# Tracing a minibinder's interface with a DUF4286 family protein

The target, a bacterial DUF4286 family protein: MPFIARFSFDVPFGKKPAALALCKSWHRLEATLGWPEARVLEGSIGAPESRLEFEYQVESLSDLESMWNKLDDPRVAAFMEEEGNDLAPFVVPASNRWQIFRIRS

The starting design, a 78-residue minibinder: EEEEEEELSPEELREVRILARWLRKALRVRRRHRRRAASGAVTPEDRFLALKLGASVEDIELTFRTNPAFRRAFRRLQ

This is the structural model for those sequences.
């Protein structure tokens, strides 16, 4: 029934502090859209030090779909148009992905 | 190999429908970004949506590749 939705990507060398700062602003926007609070993970042993992972717990795939559909909100476009809020420079190309896990216990 | 004959529960069929809608949205976002990149009209929103929503295409396709019952149900929805 509940799921973990994980969005992950690698950050270019030297950009991780700035990427994390931008992600804090992003998480404030997400809260206004009704997204659950993300758990933020950094790569350590067994995962690249460049790796950031953001985990959201949802109660169903329907809730996850609703969560993603809220990215059409005009507030997202407005946030992206502000200087310094573009996440793309902080993502190594092709490293970004979603992984969805059903919680069993 | 013989095609697997597995019946999906009502909840699993609902999940397949959600994945199908997600795939369509992810493909639309990715195609929009590609089209606008070719014409020099990409906005920061286009980049973000392609990065965030378009990222799921390969993962959804992997799900269908590894679950024949989901793949069969998805094909019936097309």
């Amino acid at each position: 029934m509940p799921f973990i939705a994980r969005f992950s990507f690698d950050v270019p060398f030297g950009k991780k502090p700035a990427a994390l700062a931008l992600c804090k602003s992003w998480h404030r926007l997400e809260a206004t859209l009704g997204w659950p609070e993300a758990r933020v993970l950094e790569g350590s042993i067994g995962a690249p030090e460049s790796r950031l992972e953001f985990e959201y717990q949802v109660e169903s795939l329907s809730d996850l779909e609703s969560m993603w559909n809220k990215l059409d909100d005009p507030r997202v476009a407005a946030f992206m148009e502000e200087e310094g809020n573009d996440l793309a420079p902080f993502v190594v190309p092709a490293s970004n992905r979603w992984q969805i896990f059903r919680i069993r216990s | 190999e013989e095609e697997e004959e597995e019946e999906l529960s009502p909840e699993e069929l609902r999940e397949v429908r959600i994945l199908a809608r997600w795939l369509r949205k992810a493909l639309r976002v990715r195609r929009r970004h590609r089209r606008r990149a070719a014409s020099g009209a990409v906005t920061p929103e286009d980049r973000f949506l392609a990065l965030k929503l378009g990222a799921s295409v390969e993962d959804i396709e992997l799900t269908f590749r590894t679950n024949p019952a989901f793949r069969r149900a998805f094909r019936r929805l097309q």

The binder's first helix lies against target L61, E65 and W68, with R102 nearby. Its second helix covers a largely hydrophobic patch that includes target F7, W26, L71 and M80, edged by acidic E30 and D86, and reaches the backbone at N96 and W98. All structures and outcomes here are computed, so treat them as plausible predictions that no experiment has checked. Each variant is compared with its parent, the best design up to that point.

## G54T

Binder G54 sits in the loop after helix 2 and has no steady contact with the target. With G54T, the predicted association seems to deteriorate, and glycine stays. Threonine makes no steady contact either, so the interface offers no explanation; a β-branched residue may simply fit this turn poorly.

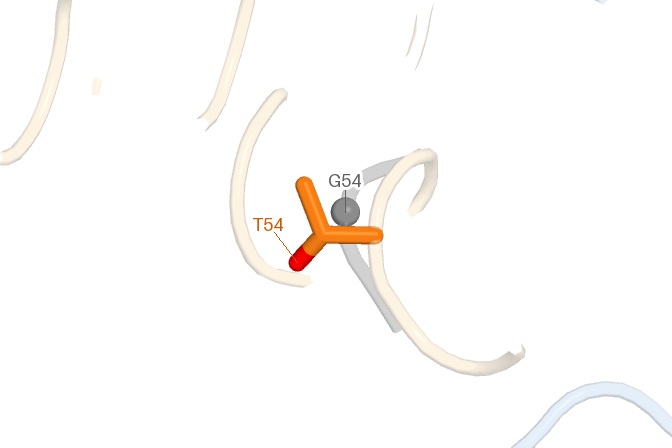
G54T, with no target residue close enough to draw; close-ups show the old side chain in gray, the new in orange and target residues in blue. Dashes in these pictures mark polar contacts in a single prediction; the description keeps to bonds found in a majority of the models.

## D59Q

Binder D59, in helix 3, forms a salt bridge with target R97. D59Q improves the predicted affinity and becomes the parent. Glutamine gives up the bridge and rests against target W98, while binder L51 loses its packing against target N96. A longer, neutral side chain may suit this strand edge better than a carboxylate.

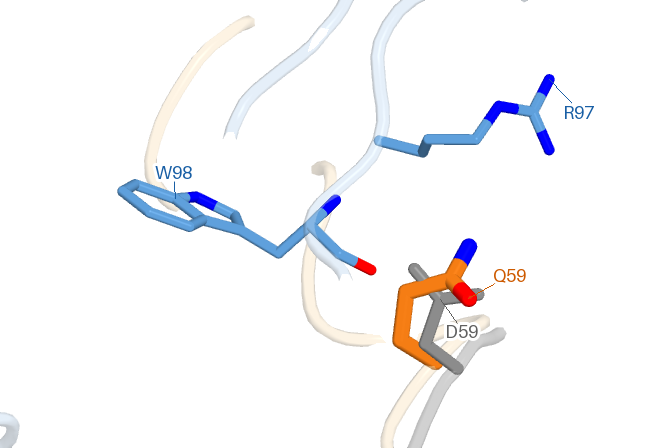
D59Q beside target R97 and W98.

## E15R

Binder E15, in helix 1, leans on target L61 and pairs with R102. The short version for E15R: predicted binding is far worse, and the change is dropped. The binder no longer adopts a reliable pose, so there are no new contacts to read. Most likely, replacing a salt bridge with two facing positive charges unsettles the docking.

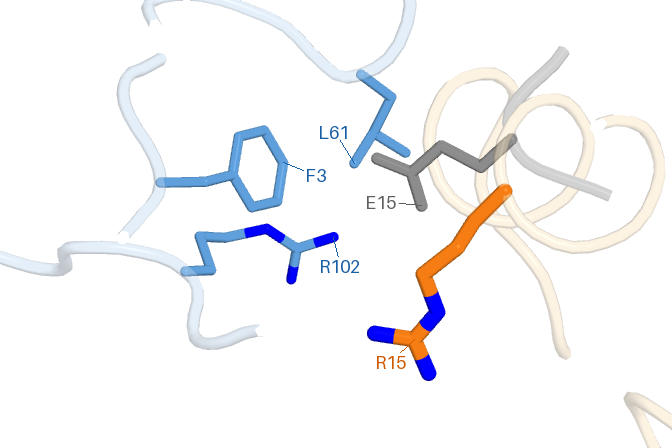
E15R with target F3, L61 and R102.

## E45N

Binder E45, near the start of helix 2, touches target A77. With E45N, the modelled association seems to improve, and asparagine is carried forward. It touches the same alanine, so the contacts don't explain the gain. Removing a negative charge near target E81 and D86 may help.

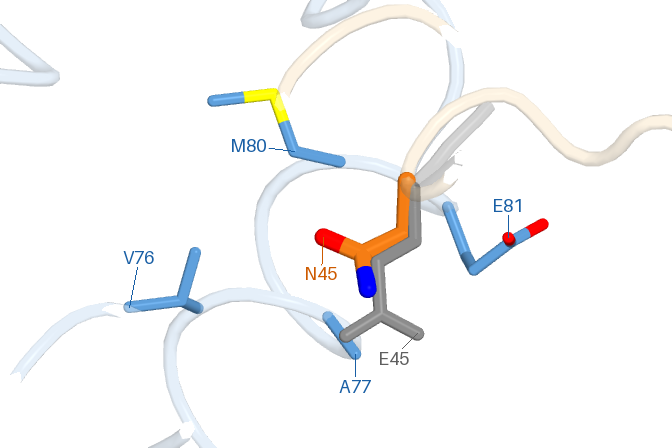
E45N near target V76, A77, M80 and E81.

## K52R

In this parent, binder K52 of helix 2 lies against target F7, W35 and W98 and makes a backbone hydrogen bond to W98. Introduced here, K52R conserves the predicted affinity, so lysine stays. Arginine keeps those contacts and adds a salt bridge to target E30 and a hydrogen bond to Y56. Extra polar contacts need not pay, perhaps because they cost desolvation.

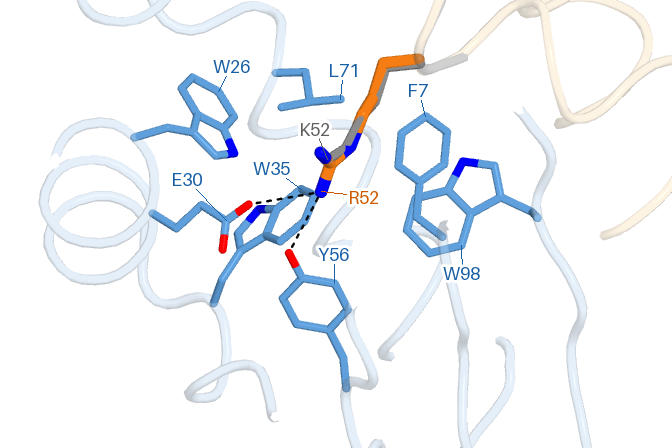
K52R among target F7, E30, W35, Y56 and W98.

## K25R, L53G and F70Y

Binder K25 in helix 1 pairs with target D72, loop residue L53 sits against target W68 and L71, and F70 in helix 4 has no steady target contact. The short version for the trio: likely better binding in the model, and all three enter the parent.

R25 hydrogen-bonds to the backbone of target W68, G53 only grazes the surface, and Y70 stays clear. Elsewhere, binder W22 gains target L61 and E65, and K52 bonds to Y56, while binder I18 loses its packing against target E65 and Q59 against W98. The binder may be reseating slightly, but no single change can take the credit.

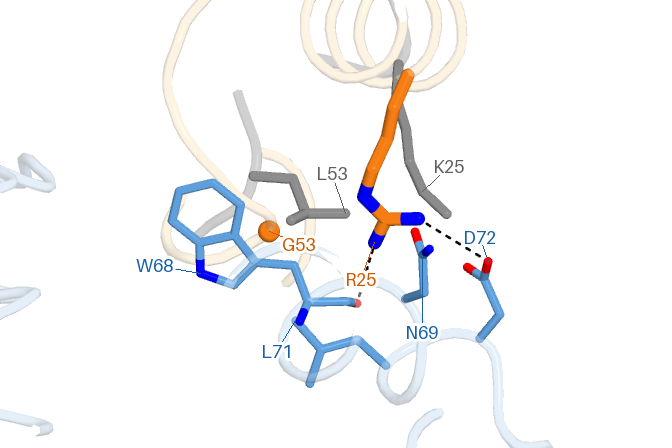
K25R and L53G with target W68, N69, L71 and D72.

## E15P, I18V and F48Y

Binder E15 holds target R102 and, with its helix 1 neighbor I18, covers L61. F48 in helix 2 nestles against target W26, L71, V76 and M80. With these changes, the predicted association deteriorates sharply, and none is kept.

P15 loses the salt bridge and only brushes L61, V18 still reaches L61, and Y48 trades W26 for L87. The missing bridge is a suspect, given E15R, but proline in a helix or a hydroxyl in a hydrophobic pocket could also hurt.

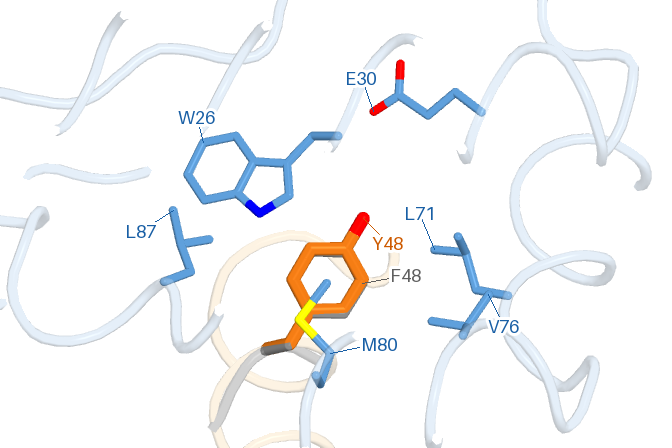
F48Y with target W26, L71, V76, M80 and L87.

## E15W, R21N and W22I

All three positions lie in binder helix 1: E15 pairs with target R102, R21 pairs with E65, and W22 spreads across L61, L64, E65 and W68. Together the changes give a severely compromised predicted affinity, and the parent stands.

W15 keeps only L61, N21 hardly reaches E65, and I22 retains just E65 and W68. The helix loses its salt bridges and some of its hydrophobic cover at once, which probably explains the drop, though the blame can't be divided.

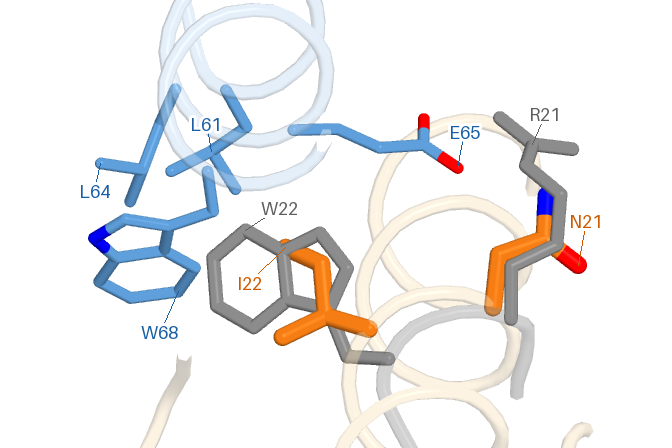
W22I and R21N facing target L61, L64, E65 and W68.

## K52L

Binder K52 now lies among target F7, W35 and W98, with its amine engaging E30 and Y56. The short version for K52L: much worse predicted binding, so it is discarded.

Leucine touches target F7 and L71 and keeps the backbone bond to W98, but loses the polar partners and the tryptophan packing. Binder W22 also slips off target L61, L64 and E65. Since arginine was tolerated, this pocket appears to need a long side chain with a positive tip.

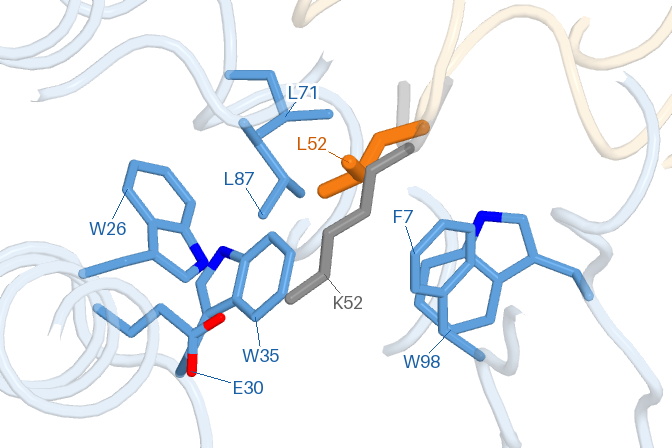
K52L with target F7, E30, W35, L71 and W98.

## K52R on the current parent

This time arginine replaces a binder lysine that already engages target E30 and Y56. With K52R, the predicted association seems to hold, and lysine again stays. Arginine reproduces the polar contacts and the packing against target F7 and W98, losing only W35. Either cation appears to serve.

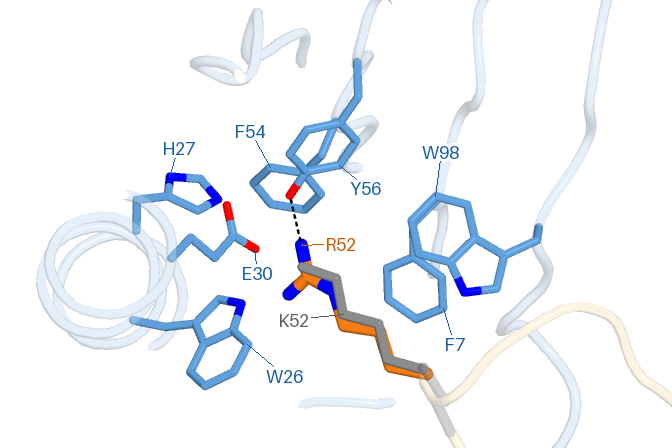
K52R with target F7, E30, Y56 and W98.

## L51E

Binder L51, in helix 2, lies across target L87, A88, V91 and N96, with a backbone hydrogen bond to N96. L51E compromises the predicted affinity and is not kept. Glutamate retains only the backbone bond, and nearby contacts shuffle, with binder F48 losing target V76. A carboxylate is probably costly against this mostly nonpolar patch.

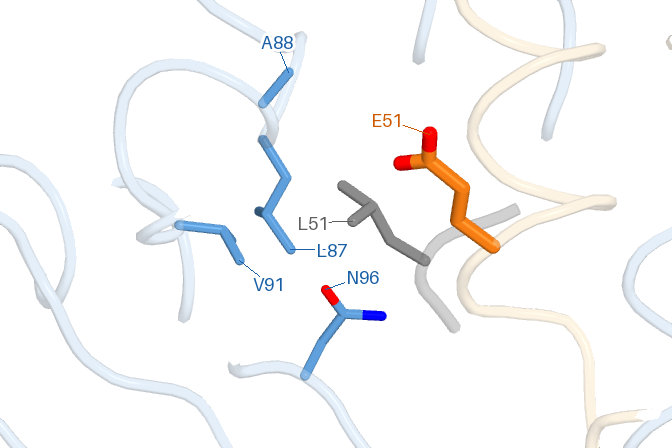
L51E beside target L87, A88, V91 and N96.

## F48W

Binder F48 occupies the pocket lined by target W26, L71, V76 and M80. The short version for F48W: likely no change in modelled binding, so phenylalanine stays. Tryptophan keeps W26 and M80 and exchanges L71 and V76 for L87. The pocket seems to accept a larger ring without rewarding it.

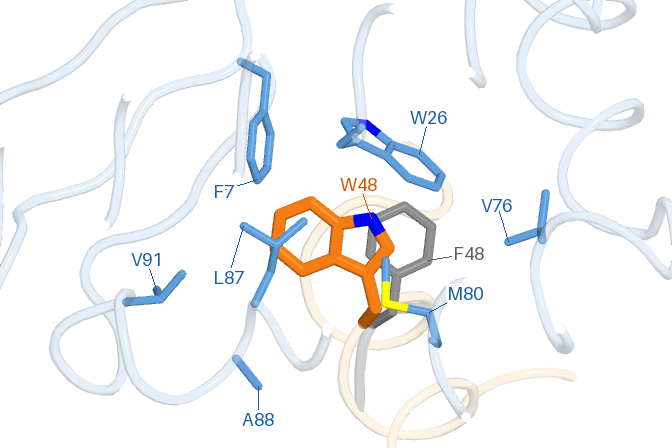
F48W with target W26, V76, M80 and L87.

## L51I

This change adds a β-branch where binder L51 covers target L87, A88, V91 and N96. With L51I, the computed association seems to hold, and the parent is unchanged. Isoleucine swaps L87 for F7 and keeps the rest, including the backbone bond, while binder F48 picks up L87. The exact hydrophobic shape seems to matter little.

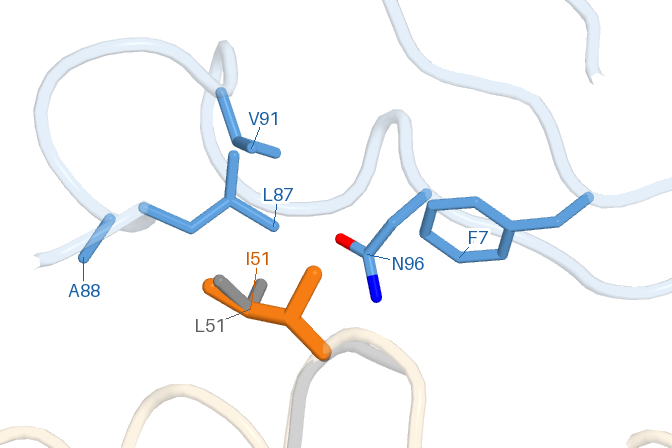
L51I with target F7, L87, A88, V91 and N96.

## L51A

Alanine removes most of the binder side chain that covers the same target patch, L87 to N96. L51A gives a conserved predicted affinity, and leucine stays. The side-chain packing disappears and the backbone bond shifts to target W98. Binder N45 gains target M80 and D86, which may compensate. This suggests that glutamate suffered from its charge more than from lost packing.

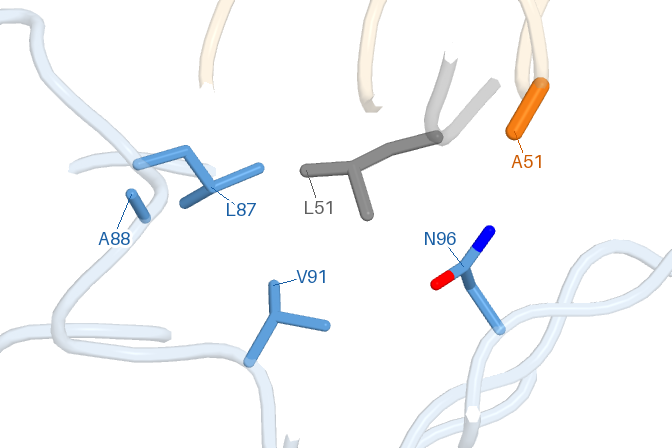
L51A beside target L87, A88, V91 and N96.

## I18K, R21N and L51M

Binder I18 touches target L61, R21 pairs with target E65, and L51 covers the patch around target V91. The short version for this set: far worse predicted binding, and the parent stands.

The model finds no dependable binding mode, so new contacts can't be assigned. Position 51 has tolerated other nonpolar residues, which points toward helix 1, where a charge replaces a hydrophobic contact and a salt bridge partner is removed. None of these changes is tested alone.

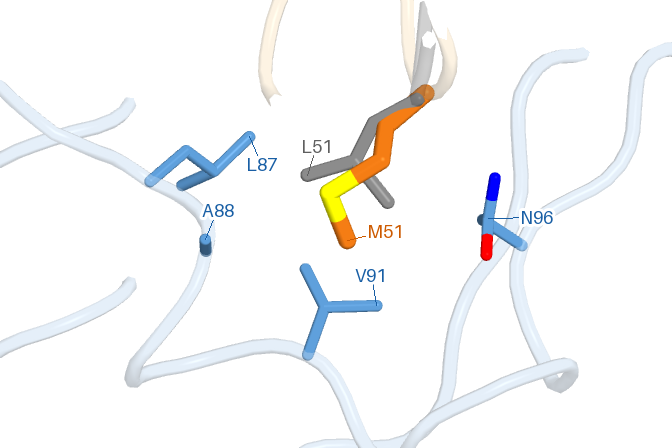
L51M with target L87, A88, V91 and N96.

## P44S

Binder P44, at the start of helix 2, rests against target M80, E81 and D86. With P44S, the predicted association seems to hold, and proline stays. Serine keeps M80 and D86 and makes a backbone hydrogen bond to E81, as does binder N45. The new bonds may simply offset the loss of proline's ring.

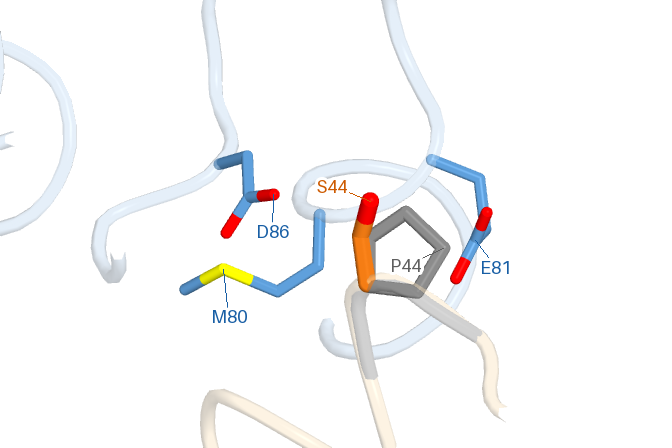
P44S with target M80, E81 and D86.

## The resulting design

The best design carries K25R, E45N, L53G, D59Q and F70Y. Its interface is confidently modelled, and it is predicted to bind far better than the starting design.

Its sequence: EEEEEEELSPEELREVRILARWLRRALRVRRRHRRRAASGAVTPNDRFLALKGGASVEQIELTFRTNPAYRRAFRRLQ

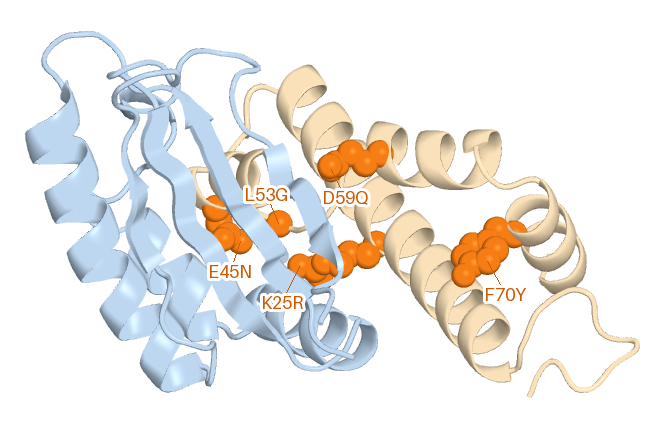
The final complex, with the target in pale blue, the binder in pale orange and side chains that differ from the start as orange spheres.

## What this target wants from a binder

The predictions favor two charged anchors: an acid at binder position 15 facing target R102, and lysine or arginine at 52, reaching past the aromatics to target E30 and Y56. Reversing the first charge or replacing the second with leucine is heavily penalized.

They also favor leaving binder I18, R21 and W22 intact against target L61, E65 and W68, though that evidence comes only from combined changes. Binder position 48 suits phenylalanine or tryptophan against target W26 and M80. Position 51 accepts leucine, isoleucine or alanine, but glutamate is best avoided, and position 44 takes proline or serine.

Around this core, the model prefers neutral amides to acids at binder 45 and 59, and glycine to threonine at 54. R25, G53 and Y70 are supported only as a set.